A binder for this site on a GNAT family N-acetyltransferase from Gammaproteobacteria faced a mixed chemical problem. Aromatic and aliphatic side chains lay beside charged ones, and glycine-containing loops left backbone groups exposed. Covering such a surface means burying its oily parts without stranding polar atoms away from water. The structures and effects described here came from computational prediction rather than measurement, and real binding may differ.

The target sequence was: MQPIYLRQLRRQDKASVMLLLQDPAVMRFLGPGRALSDEQAQQWFDEALRAQSRWVIAACEQDELLGFCGVKEMDGVFDFGYFLRSCYWGQGIATQACRLALQKIQHRGDLHALRVFIADDNLASQGVAKKLGWKKLAAGQHNGINGHYYRIVPIQSAT

The starting binder, a 120-residue nanobody, was: QLQLVESGGGLVQAGGSLRLSCTASGRTYAMGWFRQGPGKEREFVARIDSFSGRTYYADSVKGRFTISRDNAKNTLYLQMNSLKSEDTAVYYCAAITSILSLIAVKFDSWGKGTRVTVSS

The two are predicted to dock like this:
């Protein structure tokens, strides 16, 4: 696995963000259910650059954007999530990005209240949750999608 | 600034039917219905994606409620059949208007609600 770090979104990330949002494999597990048009992906990029809600997962060597990871605040509710360009799947990158993100936020008093919803047909994300030791809760729905909520477990940090 | 105007709420006997409407003032990526019963938290009822037309339902309403949309009129509908007393709630129209909110399936615009009372 190549080394990664978390950073803020930058204007020069636009090309990589377009590749991410126009990847049908990625987008079928997200709200749109399909790749975004050029206009939609550009609009998303402009709004994300302004909002800076989740961190960029970046490759250390070339500083390439691989995806997003972190917490998005929505009306006082914190939603932890990630998504990764499909060419980087199966390399442990999502798991490591989640570890880094949790290390950055676990000093906040509300971490134990965080929940992540994972759809039943999203086996890759279920695998990440297992590797991170997250606790699978009862079955439920998120806006009509069947799946399970998971309780995020704090990372035991030496430093 | 998106405006959502609901109509069609009222009093209906158990086993009856009611149709809710919601007109949106602008474009949306998805629209849906939520409800809040007395002393309960607001809960998801149904949504429809504006472009794909794909529909989603809470398990408690599947087979009884049908969400639909008239794209030409920019109007969302909820056909509620076989109503039960537990369906009594204020029903809220909601929309996803931001592309950021669509990826997370986060409703970012809300109507004021319309009251539905189901008597037994």
């Amino acid at each position: 696995m190549q080394p990664i770090y978390l950073r803020q979104l930058r204007r020069q990330d636009k090309a990589s963000v377009m590749l991410l949002l126009q990847d049908p494999a990625v987008m079928r597990f997200l709200g749109p259910g399909r790749a975004l048009s050029d206009e939609q992906a550009q609009q998303w990029f402009d709004e994300a650059l302004r909002a800076q809600s989740r961190w960029v997962i970046a490759a250390c060597e070339q500083d390439e954007l691989l995806g997003f990871c972190g917490v998005k605040e929505m009306d006082g509710v914190f939603d932890f999530g990630y998504f990764l360009r499909s060419c980087y799947w199966g390399q442990g990158i999502a798991t490591q990005a989640c570890r880094l993100a949790l290390q950055k936020i676990q000093h906040r008093g509300d971490l134990h209240a965080l929940r992540v919803f994972i759809a039943d047909d999203n086996l890759a994300s279920q695998g990440v949750a297992k590797k991170l030791g997250w606790k699978k809760l009862a079955a439920g729905q998120h806006n009509g999608i069947n799946g399970h909520y998971y309780r995020i477990v704090p990372i035991q940090s030496a430093t | 600034q998106l405006q959502l105007v609901e109509s069609g709420g009222g009093l209906v006997q158990a086993g009856g039917s009611l149709r809710l409407s919601c007109t949106a003032s602008g474009r949306t990526y998805a629209m849906g219905w939520f409800r809040q019963g007395p002393g309960k938290e607001r809960e998801f009822v149904a949504r429809i994606d504006s472009f794909s037309g794909r529909t989603y339902y809470a398990d408690s309403v599947k087979g009884r409620f049908t969400i639909s949309r008239d794209n030409a009129k920019n109007t969302l509908y909820l056909q509620m059949n076989s109503l039960k007393s537990e369906d009594t709630a204020v029903y809220y129209c909601a929309a996803i208007t931001s592309i950021l909110s669509l990826i997370a399936v986060k409703f970012d615009s809300w109507g004021k609600g319309t009251r539905v009372t189901v008597s037994s």

Numbering is sequential along each chain and follows no antibody scheme. In the starting model, the nanobody's third binding loop, CDR3, gathered I99, L100 and I103 around target W44. Binder framework residues F44, R47 and Y56 met the target stretch from N143 to I145. Each step was made on the current lead, the best design up to that point, and compared with it.

The first step evaluated F107->L, near the end of CDR3, and the result was a looser predicted binder than the starting design. The phenylalanine had only grazed target N143, yet with leucine the nanobody could not be placed reliably on the target. So slight a contact did not explain the loss, though the ring may have helped support the loop's shape.

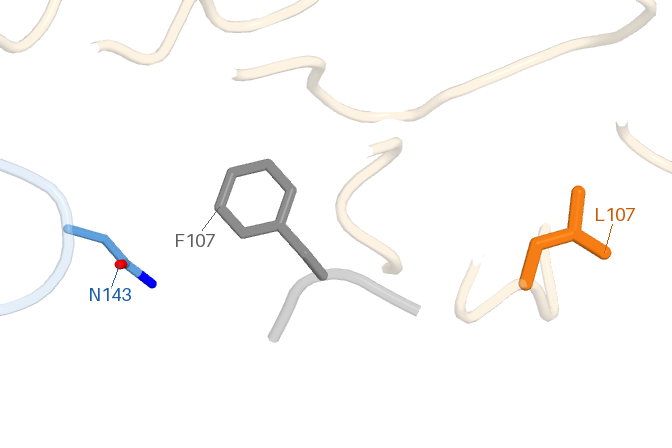
F107->L, overlaid on the earlier pose beside target N143, with the old side chain in gray, the new one in orange and the target in blue. These views use one predicted model apiece and draw its polar contacts as dashes; the discussion ignores those that don't recur across predictions.

Judged against the current lead, R47->S/L102->W diminished predicted binding. Binder R47 had hydrogen-bonded to the backbone of target N143, and L102 in CDR3 had rested against target P32. The variant had no well-defined binding position. Serine was probably too short to keep the bond, and tryptophan may have been too bulky, but neither substitution was tested alone.

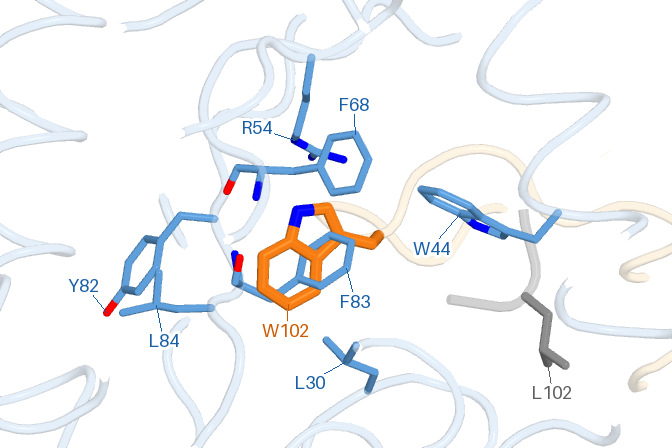
L102->W, overlaid on the earlier pose, with target L30, W44, R54, F68, Y82, F83 and L84.

The next step looked at R27->L/A104->Q, and the prediction was reduced binding. Binder R27, in CDR1, had no consistent partner, while A104 in CDR3 only brushed target H142. With both replaced, no dependable complex emerged. Those sparse contacts could not say which substitution was responsible, and the starting design stayed in front.

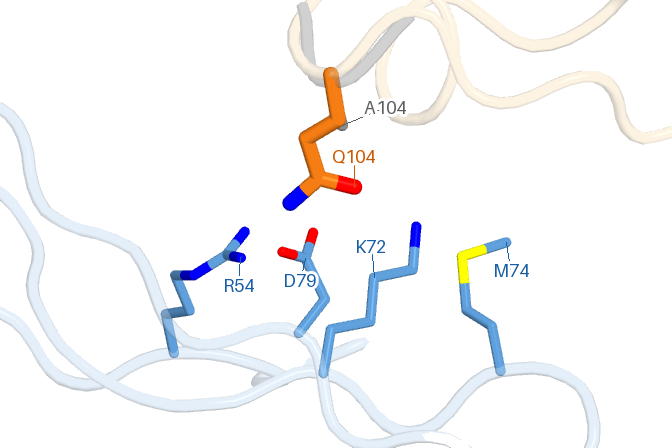
A104->Q with target R54, K72, M74 and D79.

I103->L, in the middle of CDR3, was favorable for predicted binding. Isoleucine had packed against target L30, P32 and W44, with a backbone-to-backbone hydrogen bond to G31. Leucine kept all of this and also reached target M27 and F83. The two side chains are isomers, but leucine branches one carbon farther from the backbone, which apparently suited the hydrophobic pocket in this version of the loop. The variant became the current lead.

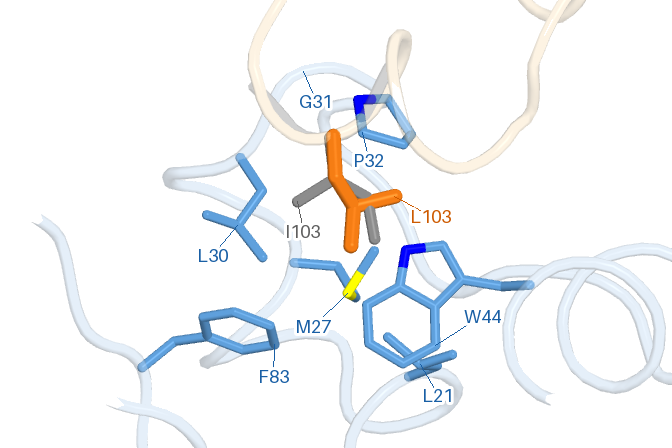
I103->L among target L21, M27, L30, G31, P32, W44 and F83.

Adding V105->I to CDR3 was expected to leave binding about the same. Valine lay against target G31 and N143 and made a backbone hydrogen bond to N143. Isoleucine preserved these interactions and added H142, while binder I99 picked up contact with target L36. Touching a little more surface brought no clear benefit, so valine stayed.

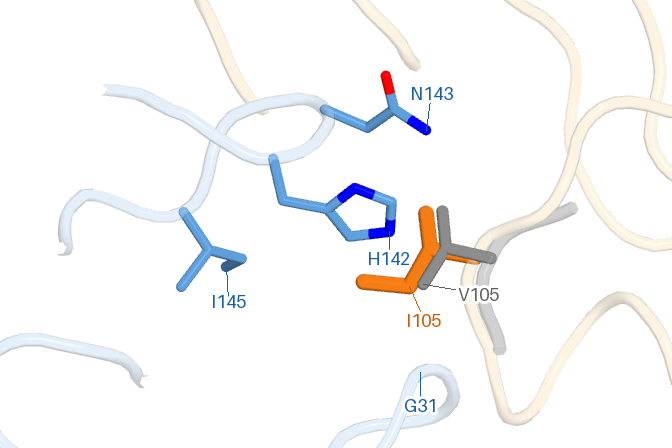
V105->I with target G31, H142, N143 and I145.

Y29->K in CDR1 was evaluated next, and it gave a looser binder than the current lead in the model. Tyrosine had hydrogen-bonded to target Q43, whereas the lysine variant found no convincing placement. Lysine can donate hydrogen bonds too, but a flexible, charged chain may have been a poor replacement for a ring holding its polar group in position.

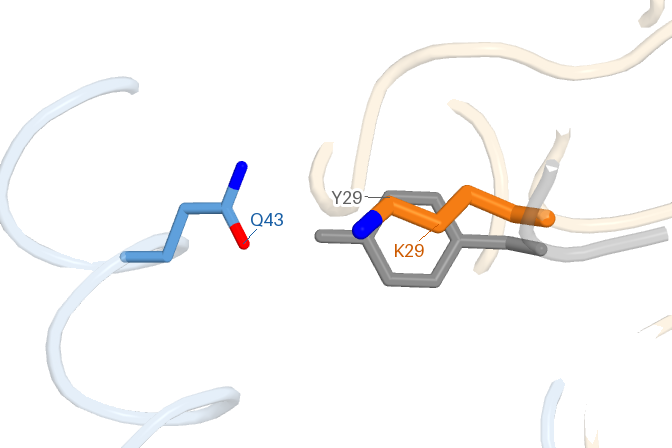
Y29->K beside target Q43.

Against the current lead, Y56->T, just after CDR2, conferred diminished predicted binding. Both tyrosine and threonine packed against target G144, so the contacts did not account for the difference. The larger ring may simply have covered that loop more fully, and tyrosine was retained.

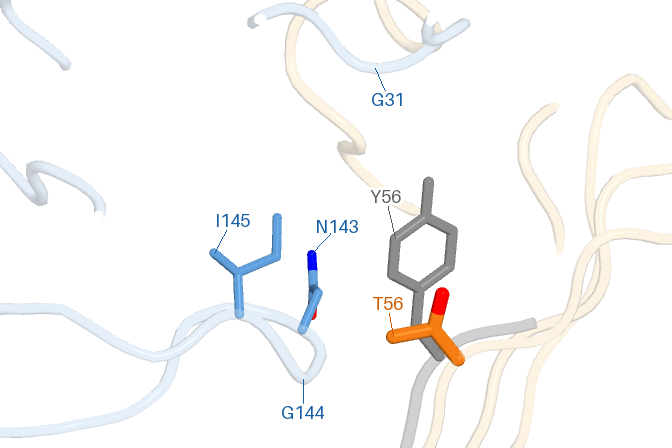
Y56->T with target G31, N143, G144 and I145.

For L103->N, the computed call was greatly reduced binding. Leucine had been nestled among target M27, L30, P32, W44 and F83, and with asparagine the model could no longer settle on a complex. The two residues are similar in size and branching, which pointed to polarity as the cause. An amide entering this pocket would give up water and find few side chains able to replace it.

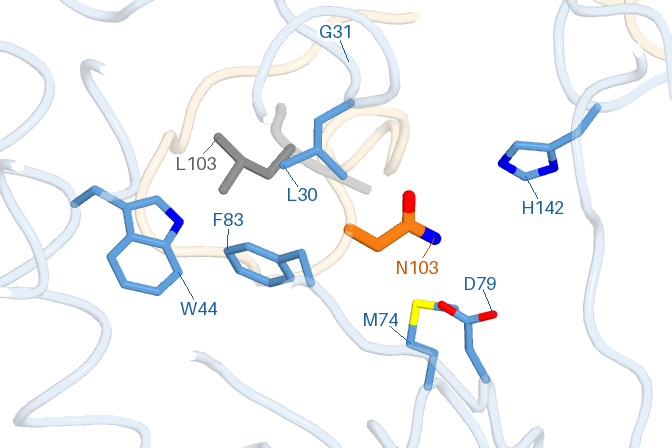
L103->N, overlaid on the earlier pose, with target L30, G31, W44, M74, D79, F83 and H142.

S101->D in CDR3 was predicted to be favorable for binding. Serine had scarcely reached target K72, while aspartate formed a salt bridge with it. Binder I99 also gained packing against target Q40. A carboxylate is a natural partner for lysine, although this comparison could not separate the effect of charge from that of size and shape. D101 joined L103 in the current lead.

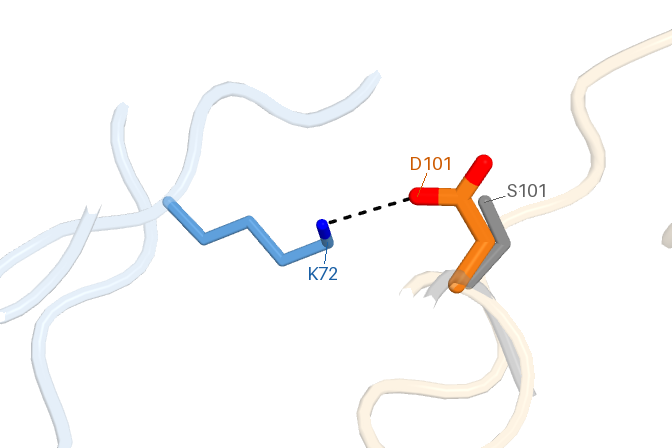
S101->D beside target K72.

Adding Y29->R/F51->L was expected to make binding much weaker. Binder Y29 had still held its hydrogen bond to target Q43, and F51 in CDR2 had made glancing contact with target R34. The double variant lacked a credible bound arrangement. A positive chain at position 29 echoed the earlier lysine substitution, but losing the ring at 51 could also have contributed.

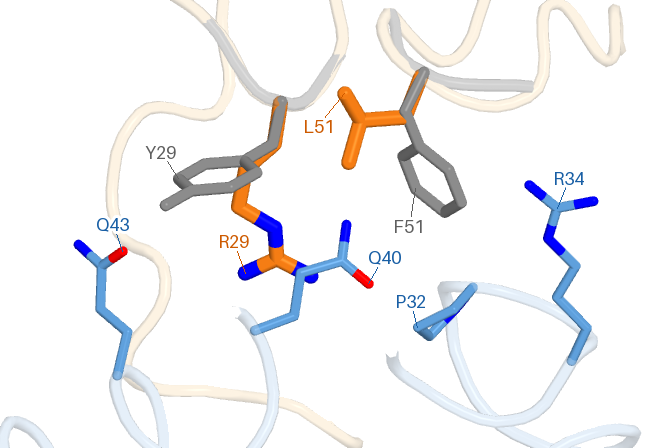
Y29->R/F51->L, overlaid on the earlier pose, with target P32, R34, Q40 and Q43.

The following step evaluated L102->I/A104->F in CDR3, and the result was a tighter predicted binder than the current lead. Position 102 packed against target P32 with either side chain. At 104, alanine had by now been lying against target K72 and M74. Phenylalanine instead reached target L30, R54, G81 and F83, while keeping the backbone hydrogen bond to H142.

The surrounding interface shifted too. Binder F51 gained packing with target Q40, binder L103 with target L21, and binder K106 with target D79. In exchange, binder Y56 left target G144, and binder Y57 and S98 lost their respective hydrogen bonds to target Q141 and E47. A ring filling space that alanine left empty was a plausible explanation, but the gain belonged to the pair, and both substitutions were carried forward.

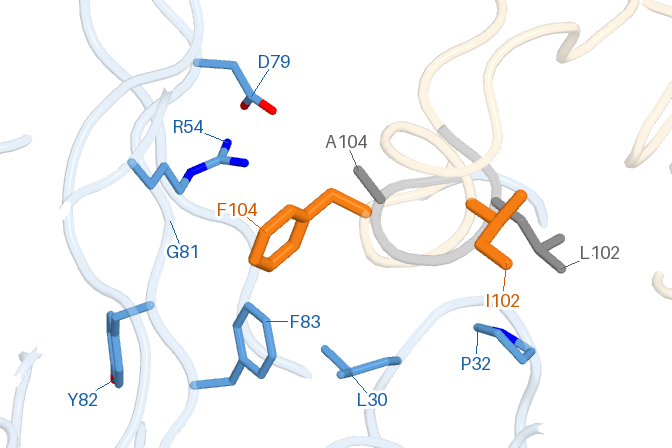
L102->I/A104->F with target L30, P32, R54, D79, G81, Y82 and F83.

Judged against this new lead, Y29->H conferred essentially no change in modelled binding. Tyrosine by this point only skimmed target Q43, and histidine did likewise. Keeping a ring may have made histidine easier to accept than lysine or arginine, or the position may have mattered less once its hydrogen bond had faded. Y29 remained.

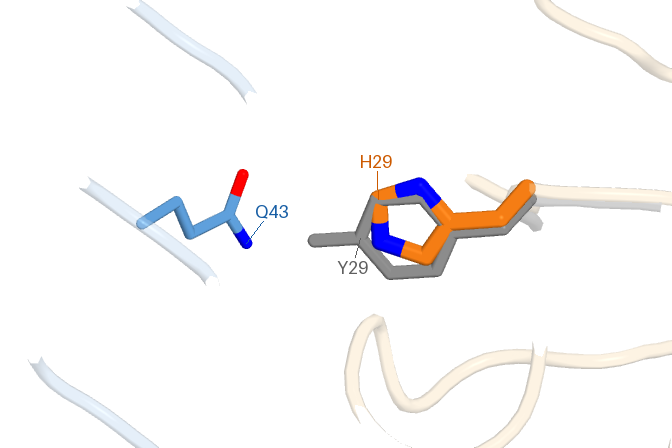
Y29->H beside target Q43.

Next came D101->N, and the prediction was little or no effect on binding. The salt bridge to target K72 disappeared, leaving asparagine in light contact with K72 and M74. That argued against a purely electrostatic reading of aspartate's earlier advantage over serine. The shape shared by aspartate and asparagine may have counted, or the substitutions at 102 and 104 may have made the bridge dispensable. The current lead kept D101.

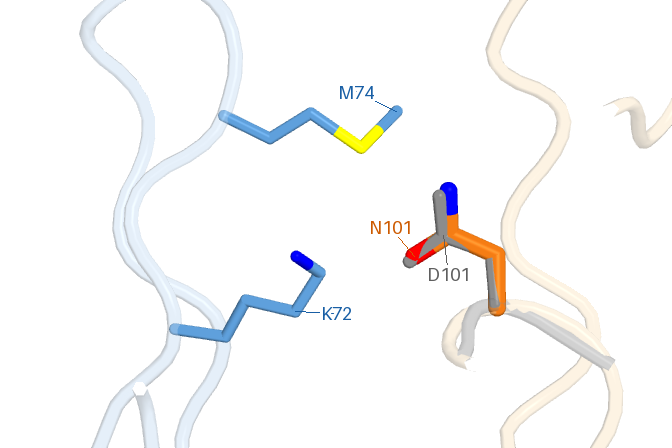
D101->N with target K72 and M74.

F51->W/R54->G, both in the binder's CDR2, was neutral for predicted binding. Tryptophan kept the packing against target Q40 and extended it to L36, while glycine gave up arginine's faint contacts with target P32 and G33. Binder S52 gained contact with target R34, but binder I99 lost target Q40 and binder L103 lost target L21. Gains and losses may have cancelled, and the pair was not adopted.

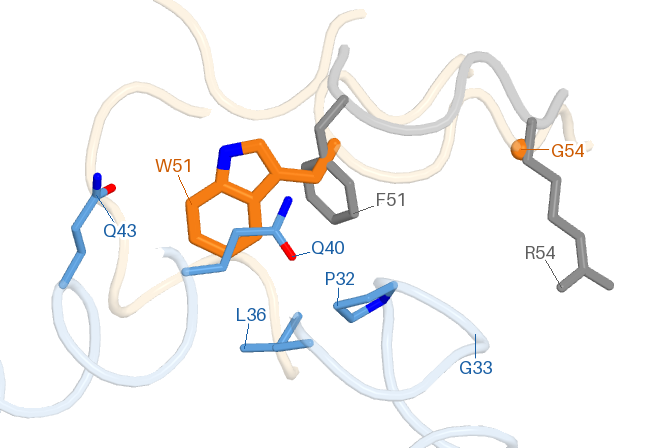
F51->W/R54->G with target P32, G33, L36, Q40 and Q43.

Putting I99->Y into CDR3 was expected to make binding far weaker. Isoleucine had sat against Q40, Q43, W44 and E47, along one face of a target helix. With tyrosine, the nanobody's position became uncertain. A long, rigid ring probably could not fit where the compact aliphatic group had, and I99 stayed.

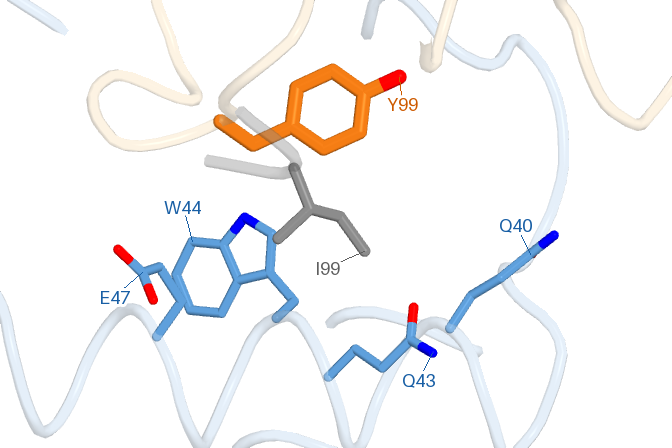
I99->Y, overlaid on the earlier pose, with target Q40, Q43, W44 and E47.

When L103->I/K106->R was evaluated in CDR3, the resulting binder was predicted to be about as tight as the current lead. Isoleucine kept target L30, W44 and F83 and the backbone bond to G31, but lost L21 and P32. Lysine had packed against target M74 and D79 and formed a salt bridge with D79, whereas arginine kept only the D79 packing. Binder F104 gained contact with target Y82. Leucine's earlier edge over isoleucine may therefore have depended on its neighbors, or the second substitution may have compensated. Neither was kept.

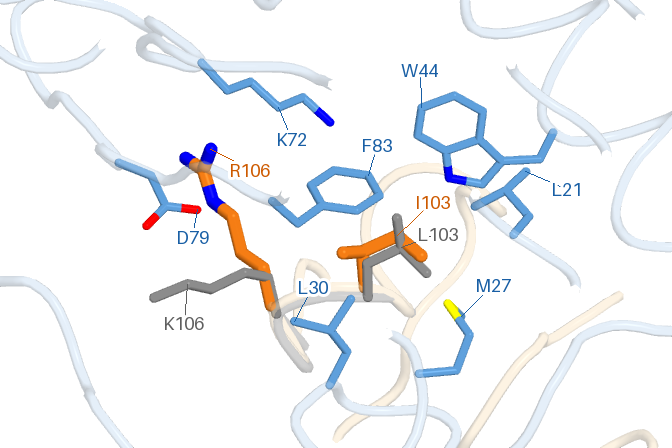
L103->I/K106->R with target L21, M27, L30, W44, K72, D79 and F83.

The best design overall carried S101->D/L102->I/I103->L/A104->F, four consecutive substitutions in CDR3. It ranked far above the start in predicted binding, and its interface was modelled with moderate confidence.

Its sequence was: QLQLVESGGGLVQAGGSLRLSCTASGRTYAMGWFRQGPGKEREFVARIDSFSGRTYYADSVKGRFTISRDNAKNTLYLQMNSLKSEDTAVYYCAAITSILDILFVKFDSWGKGTRVTVSS

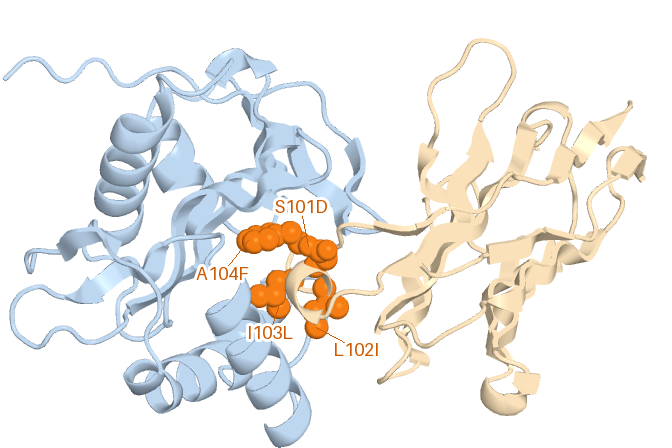
The whole final complex, with the target in pale blue, the binder in pale orange and the side chains of S101->D/L102->I/I103->L/A104->F as orange spheres.

For this target, the predictions favored a largely hydrophobic CDR3 fitted around target L30, P32, W44 and F83. That meant aliphatic residues at binder positions 99 and 100 against the helix, and leucine in the pocket at 103, where isoleucine was tolerated in a later design alongside R106. Isoleucine at 102 and phenylalanine at 104 were favored as a pair. Backbone hydrogen bonds from binder 103, 104 and 105 tied the loop to target G31, H142 and N143, with support from binder F44, R47 and D59 in the framework.

Around that core, binder D101 and K106 paired with target K72 and D79, although variants lacking either salt bridge scored about as well. The predictions favored aspartate or asparagine at 101, valine or isoleucine at 105, and keeping rings at 29, 56 and 107. They disfavored a positive chain at 29 and the pairs R47->S/L102->W and R27->L/A104->Q. The single substitutions they penalized most were a polar amide at 103 and a bulky aromatic at 99.